# Designing a minibinder against a small secreted protein from Sordariomycetes

Target sequence: MVYLTSYSGICLAALLITAQAQEHLNITALTGRDNISVLECWQFVNPFIMLTTPGRIGTQSLQLPSPANASYDIIPSHFDGVLHNAPRRQFVWWISGQVHFTLPNATDEAWIYGGKNGLIFAEDTADVSEWGHGTAFPSDEETVALTMPTVDGVVPEHTVLHNGACGPQELSD

Starting binder: DDIAEIRRLIARVQGLDAASEEYERLFYEAMRLQMRVARSNKRFGEELDASERARIKEVFDRFVAANPDFAPAFNF

The predicted pose of the binder on its target:
């Protein structure tokens, strides 16, 4: 009797896995640990919500902490960012181009490419990180970012999936 | 050593116009050397006293203030 092993369990498990593939947003974060900047991969606790309003059915939405004092930044090709801290707790969305984040301990790094996976959170402010992080811009074109500090420095509620930047397994295609 | 060189560069830079090409050149030389030392020495912050760290920050802040074309690139 191979009926129970071949079809029902495998199909249901496969469908459930596929249905939940993009339930939560994952982003790379820069933060402070033991007074030095580190990278983490964050998963937001609040999931995407499927909108059901007429005209919006099928849209997924995630409410982020409210931004303040946002800026649209255009960084020249090959700019050397040296070491510096995030000036405030903030989202940074890398819209186009690329940025190479390096750390003073030299044990970790992140490559962030512009586009839908270009959103990060940076909170390695001077009160929690002695030296901050490094940035390099090796693209031959300008790199563009939208920087969005959060009102009152609110940090989005998250779990840490692992140390180090998010990889392809956490990011959307 | 590299820390002594950072001290010399920062002292020279403090005497220069923050908008000058010489300030920029020496500033970047000092900051790149600082990054190399930090990566090679996990105790880097402990080898500079509080007044030295404040001086480095002042030099950085003066550069950003005097060179607004550079300032957005440090906004993260």
């Amino acid at each position: 009797m191979v009926y129970l092993t071949s079809y029902s369990g495998i199909c249901l498990a496969a469908l459930l896995i596929t249905a939940q593939a993009q339930e939560h947003l994952n982003i790379t974060a820069l933060t402070g640990r033991d007074n030095i900047s580190v990278l983490e991969c964050w998963q937001f606790v609040n999931p995407f919500i499927m909108l059901t309003t007429p005209g919006r059915i099928g849209t997924q939405s995630l409410q982020l902490p409210s931004p303040a004092n946002a800026s649209y930044d255009i960084i020249p090709s090959h700019f050397d960012g040296v070491l510096h801290n995030a000036p405030r707790r903030q989202f940074v969305w890398w819209i186009s181009g690329q940025v190479h984040f390096t750390l003073p301990n030299a044990t970790d790094e992140a490559w962030i490419y512009g586009g839908k996976n270009g959103l990060i959170f940076a909170e390695d402010t001077a009160d929690v990180s002695e030296w901050g992080h490094g940035t390099a811009f090796p693209s031959d074109e300008e790199t563009v970012a939208l920087t969005m500090p959060t009102v009152d420095g609110v940090v989005p509620e998250h779990t840490v999936l692992h140390n180090g930047a998010c990889g392809p397994q956490e990011l959307s295609d | 050593d590299d820390i002594a060189e950072i001290r010399r560069l920062i002292a020279r830079v403090q005497g220069l116009d923050a908008a000058s090409e010489e300030y920029e050149r020496l500033f970047y030389e000092a900051m790149r050397l600082q990054m190399r030392v930090a990566r090679s020495n996990k105790r880097f912050g402990e080898e500079l006293d509080a007044s030295e760290r404040a001086r480095i920050k002042e030099v950085f802040d003066r550069f950003v203030a005097a060179n607004p074309d550079f300032a957005p690139a440090f906004n993260f």

The structures and binding effects described here, however plausible, are computed predictions rather than measurements.

## 1. Phe76 to Ala

Predicted binding worsens when binder Phe76 becomes Ala. In the starting design, this last residue of the chain rests its ring against target Asp73, Ile75, Val92, Trp94 and Phe137, while its backbone hydrogen bonds to target His133. The variant cannot be placed reliably on the target, probably because a methyl group fills too little of this largely hydrophobic site.

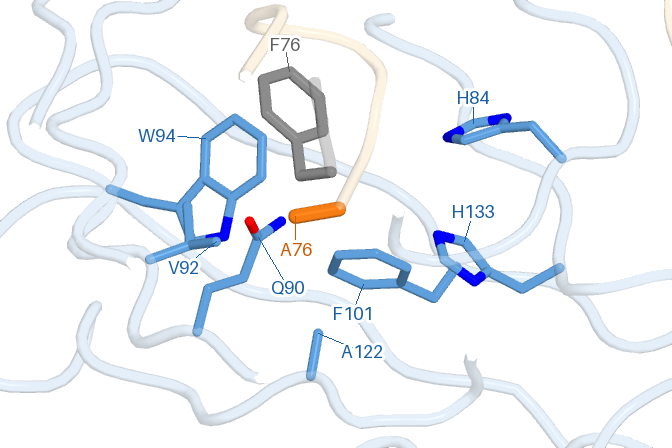
Binder Phe76 (gray) to Ala (orange), with target residues in blue, including Val92, Trp94 and His133. Dashes in these pictures mark polar contacts in a single prediction; a bond that most other predictions lack is treated as absent in the text.

## 2. Gln34 to Asn

The Gln34 to Asn variant looks like a step backward in the prediction. Gln34, in binder helix 2, lies against target Trp131. Asn keeps the amide but is one carbon shorter and may not reach the indole ring, although the variant yields no dependable complex in which to check.

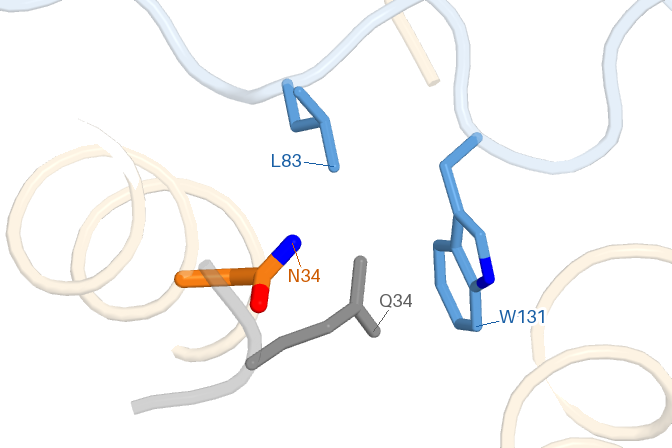
Binder Gln34 to Asn, beside target Leu83 and Trp131.

## 3. Arg53 to Asn

According to the prediction, the Arg53 to Asn variant binds the target worse than the running best. From binder helix 3, Arg53 forms a salt bridge with target Glu130 and leans on both it and target Trp131. With Asn, the binding arrangement becomes uncertain. A short, neutral side chain presumably supplies neither the reach nor the charge for this spot.

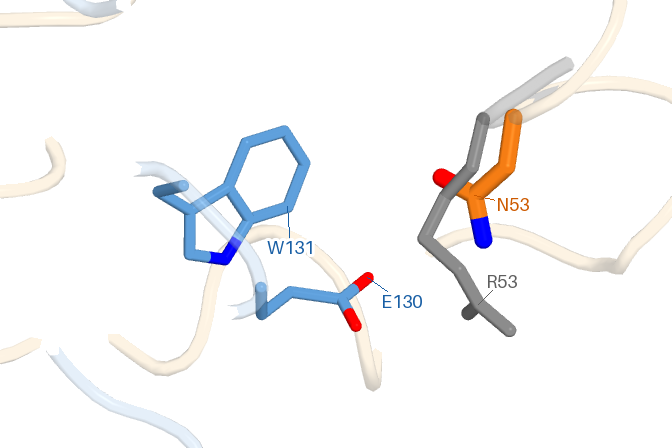
Binder Arg53 to Asn, overlaid on the earlier design's pose, with target Glu130 and Trp131.

## 4. Phe70 to Lys

Changing Phe70 to Lys is predicted to favor complex formation. Phe70, in binder helix 4, touches target Phe79, whereas Lys makes no lasting contact in this variant. Elsewhere, binder Lys57 gains packing and a salt bridge with target Glu130, and binder Ala38 gains a backbone hydrogen bond with target Asn105. Binder Tyr28 lets go of target Asp80, and binder Arg39 of target Ala106.

The benefit may therefore come from a shift in how the binder sits. Lys70 is carried forward in the new running best.

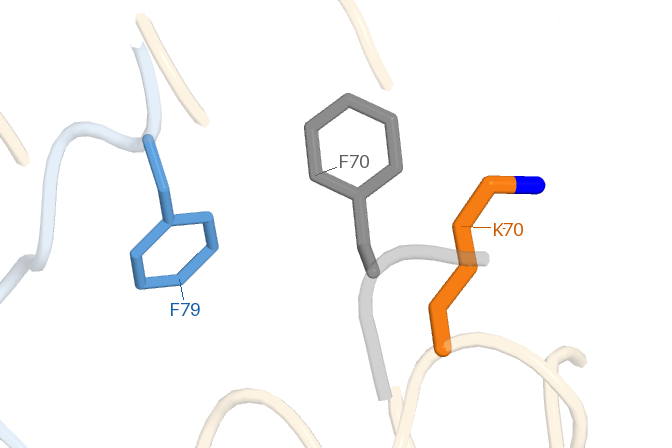
Binder Phe70 to Lys, near target Phe79.

## 5. Met35 to Pro

Modelled binding worsens with Met35 changed to Pro. Met35 extends from binder helix 2 onto target Val82, Leu83 and Gly134, and the variant has no well-defined position on the target. Proline both removes a long hydrophobic side chain and lacks the backbone NH that a helix uses for hydrogen bonding, so either effect could be responsible.

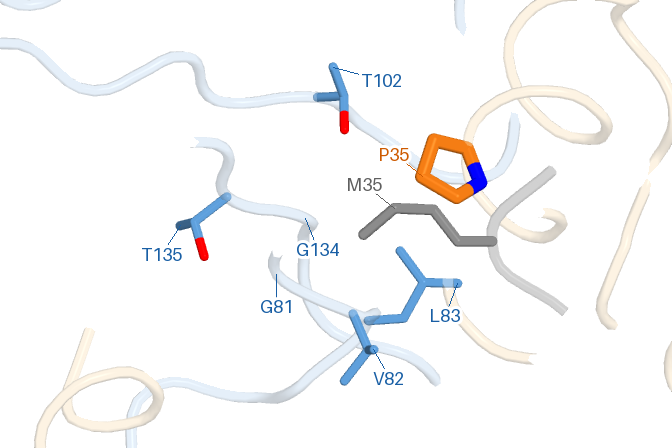
Binder Met35 to Pro, with target Val82, Leu83 and Gly134.

## 6. Phe74 to Tyr

Honestly, the Phe74 to Tyr variant looks like a setback in the model. Phe74, in binder helix 4, sits against target Val82 and His84. Tyr keeps both and adds target Phe79 and Gly81. Nearby, binder Asn75 gains a hydrogen bond to target Asp73, and binder Phe76 trades that residue for target Thr135. These contacts do not explain the decline, though the added hydroxyl may be costly to bury without a partner.

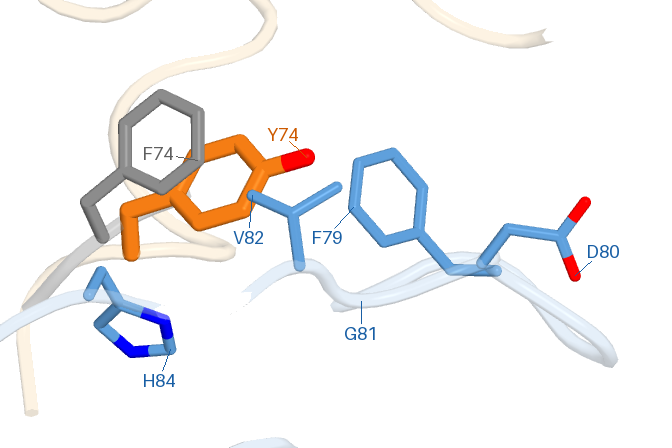
Binder Phe74 to Tyr, among target Phe79, Gly81, Val82 and His84.

## 7. Phe74 to Asp

The prediction has the Phe74 to Asp variant binding far worse than the running best. The binder ring that covers target Val82 and His84 gives way to a small carboxylate, and no trustworthy complex emerges. Together with the Tyr result, this suggests a preference for a nonpolar ring, with a small, charged side chain much more damaging than an extra hydroxyl.

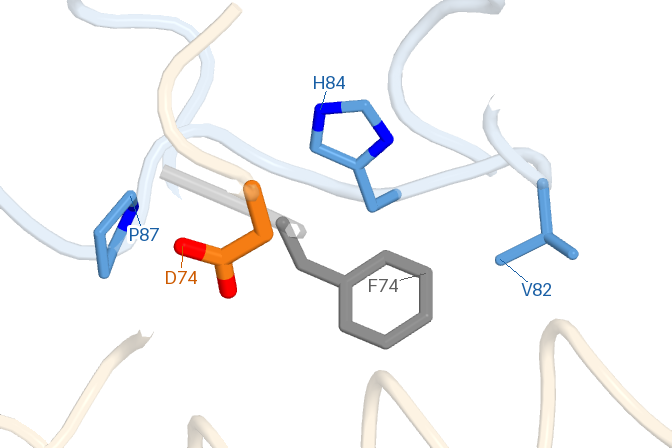
Binder Phe74 to Asp, with target Val82, His84 and Pro87.

## 8. Phe76 to Tyr

Changing binder Phe76 to Tyr is expected to disfavor complex formation. Tyr retains the contacts with target Asp73, Ile75, Val92, Trp94 and His133, and adds a hydrogen bond to Asp73. Other contacts rearrange: binder Asn41 reaches target Thr107, for example, while binder Gln34, Met35 and Ala38 lose target Trp131, Leu83 and Asn105, respectively. The new bond apparently does not repay the cost of fitting a larger, more polar ring.

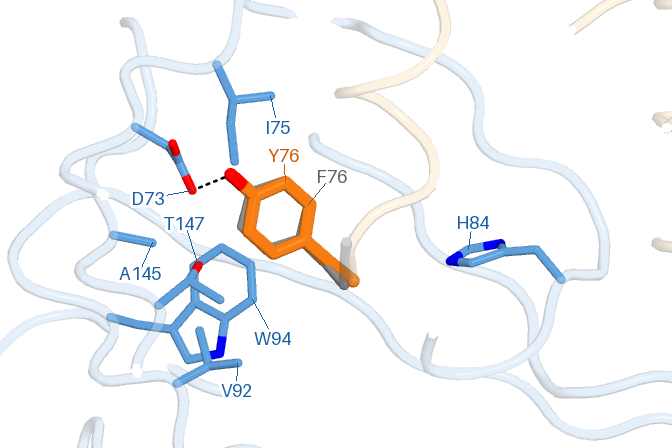
Binder Phe76 to Tyr, with target Asp73, Ile75, Val92 and Trp94.

## 9. Tyr28 to Ser

Computed binding weakens when Tyr28 becomes Ser. Tyr28, in binder helix 2, rests on target Val82, while Ser finds no consistent partner. Binder Phe44, Phe60 and Phe74 pick up contacts, but the salt bridge from binder Arg32 to target Asp80 disappears, along with some packing by binder Gln34 and Met35. The large ring may help seat this whole stretch of helix.

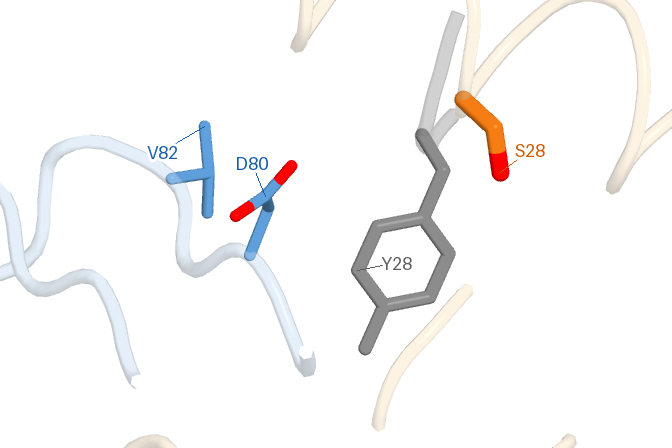
Binder Tyr28 to Ser, near target Asp80 and Val82.

## 10. Gln34 to Trp

As modelled, the binder's Gln34 to Trp variant looks like a step backward. Trp keeps the contact with target Trp131 and also reaches target Leu83. A little packing is gained elsewhere, but binder Lys57 loses its salt bridge to target Glu130. One reading is that the rigid, bulky indole disturbs the fit around it.

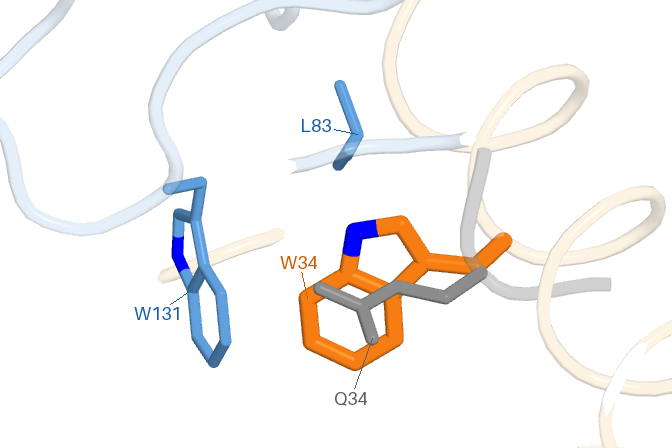
Binder Gln34 to Trp, beside target Leu83 and Trp131.

## 11. Ile56 to Ala

According to the prediction, the Ile56 to Ala variant binds much more poorly than the running best. Ile56, in binder helix 3, presses against target Trp131, and trimming it leaves the binder's placement in doubt. The size of the loss suggests that its branched hydrocarbon is an important support for the target's indole, though it could also stabilize the binder's own fold.

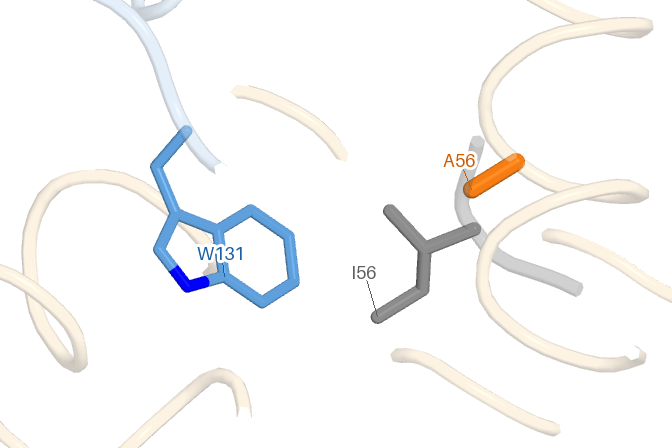
Binder Ile56 to Ala, next to target Trp131.

## 12. Phe76 to Leu

Changing binder Phe76 to Leu likely favors complex formation, going by the model. Leu keeps target Ile75, Val92 and Trp94 and the backbone hydrogen bond to target His133, while exchanging target Asp73 for Ala145 and Thr147. Farther off, binder Tyr28, Leu48 and Lys57 gain contacts with target Asp80, Trp131 and Glu130, respectively, and binder Phe74 loses its packing against target His84.

Given the Ala and Tyr results, the site seems to need hydrophobic bulk, with a branched shape fitting better than a flat ring. Leu76 joins Lys70 in the running best.

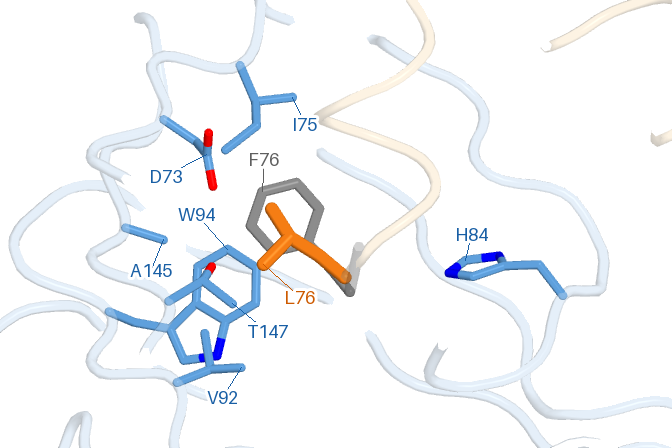
Binder Phe76 to Leu, among target Ile75, Val92, Trp94, Ala145 and Thr147.

## 13. Gln34 to Met

Predicted binding improves greatly with binder Gln34 changed to Met. In the running best, Gln touches target Leu83 and Trp131. Met touches only Trp131, and the backbone of binder Phe44 gains a hydrogen bond to target Asn105.

The contacts alone hardly account for so large a gain. Plausibly, the flexible, nonpolar thioether suits the indole better than an amide does, without the shortness of Asn or the bulk of Trp. Met34 is carried forward with Lys70 and Leu76.

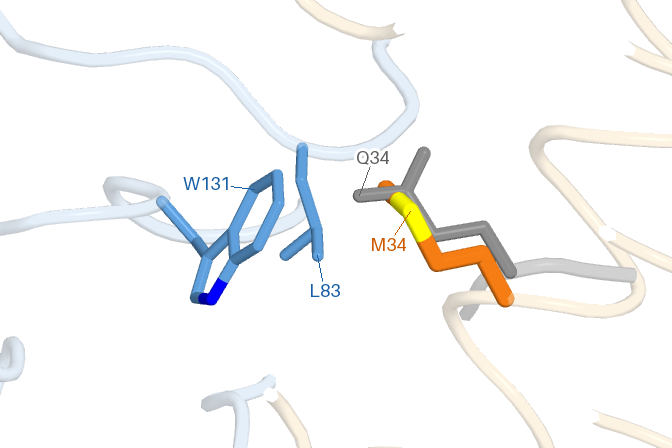
Binder Gln34 to Met, beside target Leu83 and Trp131.

## 14. Ala38 to Leu

Honestly, the Ala38 to Leu variant looks like a large step backward in the prediction. Ala38, in binder helix 2, sits against target Pro104 and shares a backbone hydrogen bond with target Asn105. Leu keeps Pro104 and adds target Trp131, but the backbone bonds to Asn105 from binder positions 38, 42 and 44 all vanish. Binder Arg39 gains target Pro104 and Ala106 while losing its salt bridge to target Glu109. The extra bulk probably pushes the binder out of register with this target loop.

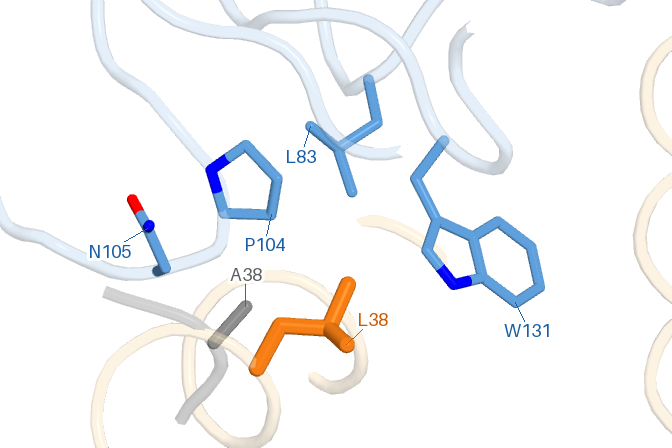
Binder Ala38 to Leu, with target Pro104, Asn105 and Trp131.

## 15. Lys57 to Arg

The Lys57 to Arg variant is computed to bind worse than the running best. Lys57, in binder helix 3, lies along target Glu130 and Trp131, making both a salt bridge with Glu130 and a hydrogen bond to its backbone. Arg keeps only the hydrogen bond. Since the charge is unchanged, the broader guanidinium group seems to be a poorer geometric fit.

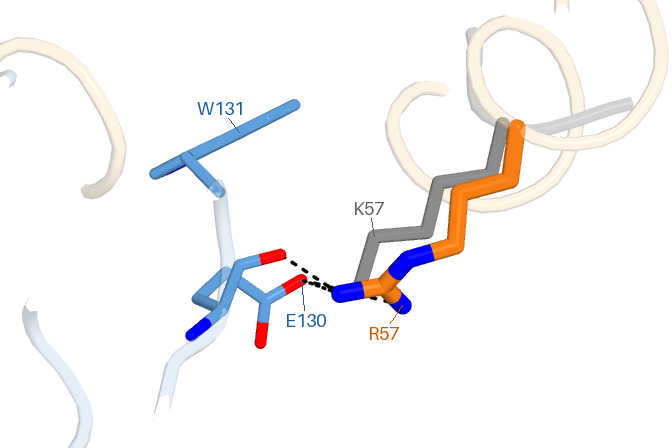
Binder Lys57 to Arg, near target Glu130 and Trp131.

## 16. Arg39 to Glu

Changing Arg39 to Glu is predicted to strongly disfavor complex formation. From binder helix 2, Arg39 rests on target Thr102, hydrogen bonds to the backbone of target Thr107 and pairs with target Glu109. Glu only grazes target Thr102 and Ala106, and binder Lys42 loses its backbone bond to target Asn105. The reversal removes a hydrogen bond donor and probably turns attraction to Glu109 into repulsion.

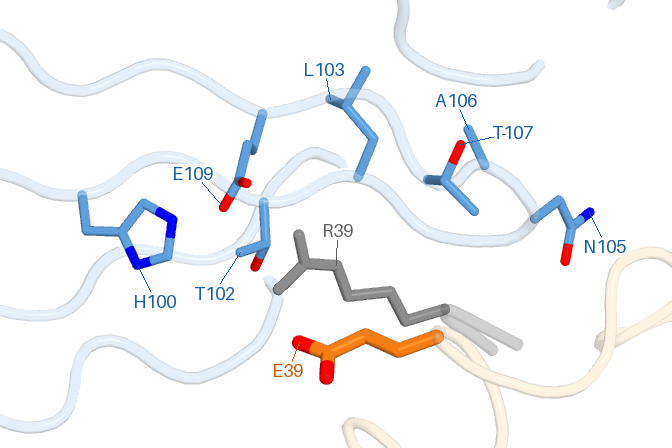
Binder Arg39 to Glu, with target Thr102, Ala106, Thr107 and Glu109.

## 17. Lys57 to Asn

Modelled binding worsens sharply when binder Lys57 becomes Asn. Asn maintains none of the lysine's contacts with target Glu130 and Trp131, and binder Lys42 and Phe44 lose their backbone bonds to target Asn105. Alongside the milder loss with Arg, this suggests that a long, positive side chain matters here, with lysine's shape preferred.

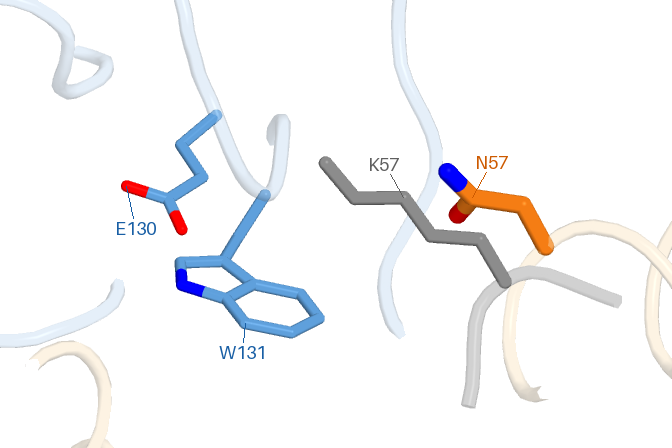
Binder Lys57 to Asn, near target Glu130 and Trp131.

## The best design and what the target favors

The best design combines Gln34 to Met, Phe70 to Lys and Phe76 to Leu, and is predicted to bind far better than the start, with a confidently modelled interface.

Final binder: DDIAEIRRLIARVQGLDAASEEYERLFYEAMRLMMRVARSNKRFGEELDASERARIKEVFDRFVAANPDKAPAFNL

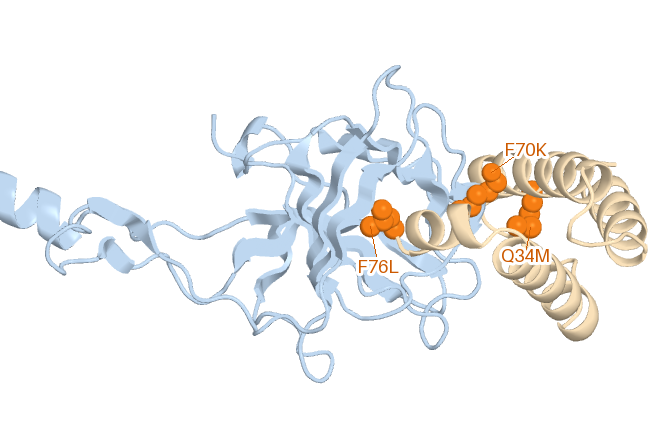
The final complex, with the target pale blue, the binder pale orange and the changed side chains as orange spheres.

The predictions favor nonpolar packing around target Trp131, supplied by binder Met34, Phe44, Leu48 and Ile56. Met is the best residue tried at 34, and position 56 needs more bulk than Ala. At the binder's end, they favor Leu76 against target Ile75, Val92 and Trp94, ahead of Ala or either ring tried. Along target Phe79 to His84, they favor keeping binder Tyr28, Met35 and Phe74. Binder position 70 does better with Lys than Phe, possibly indirectly, although Lys70 does touch target Phe79 in the final complex.

The preferred polar contacts use long, positive side chains: binder Arg39 for target Glu109, and binder Arg53 and Lys57 for target Glu130. A small residue at binder position 38 appears to let the backbone hydrogen bond with target Asn105.

In the binder, the predictions argue against acidic residues at 39 or 74, proline at 35, bulky replacements such as Leu at 38 or Trp at 34, Tyr at 74 or 76, and shortening the side chains that reach the target. Extra contacts alone are a poor guide, since several variants add them and still lose predicted binding.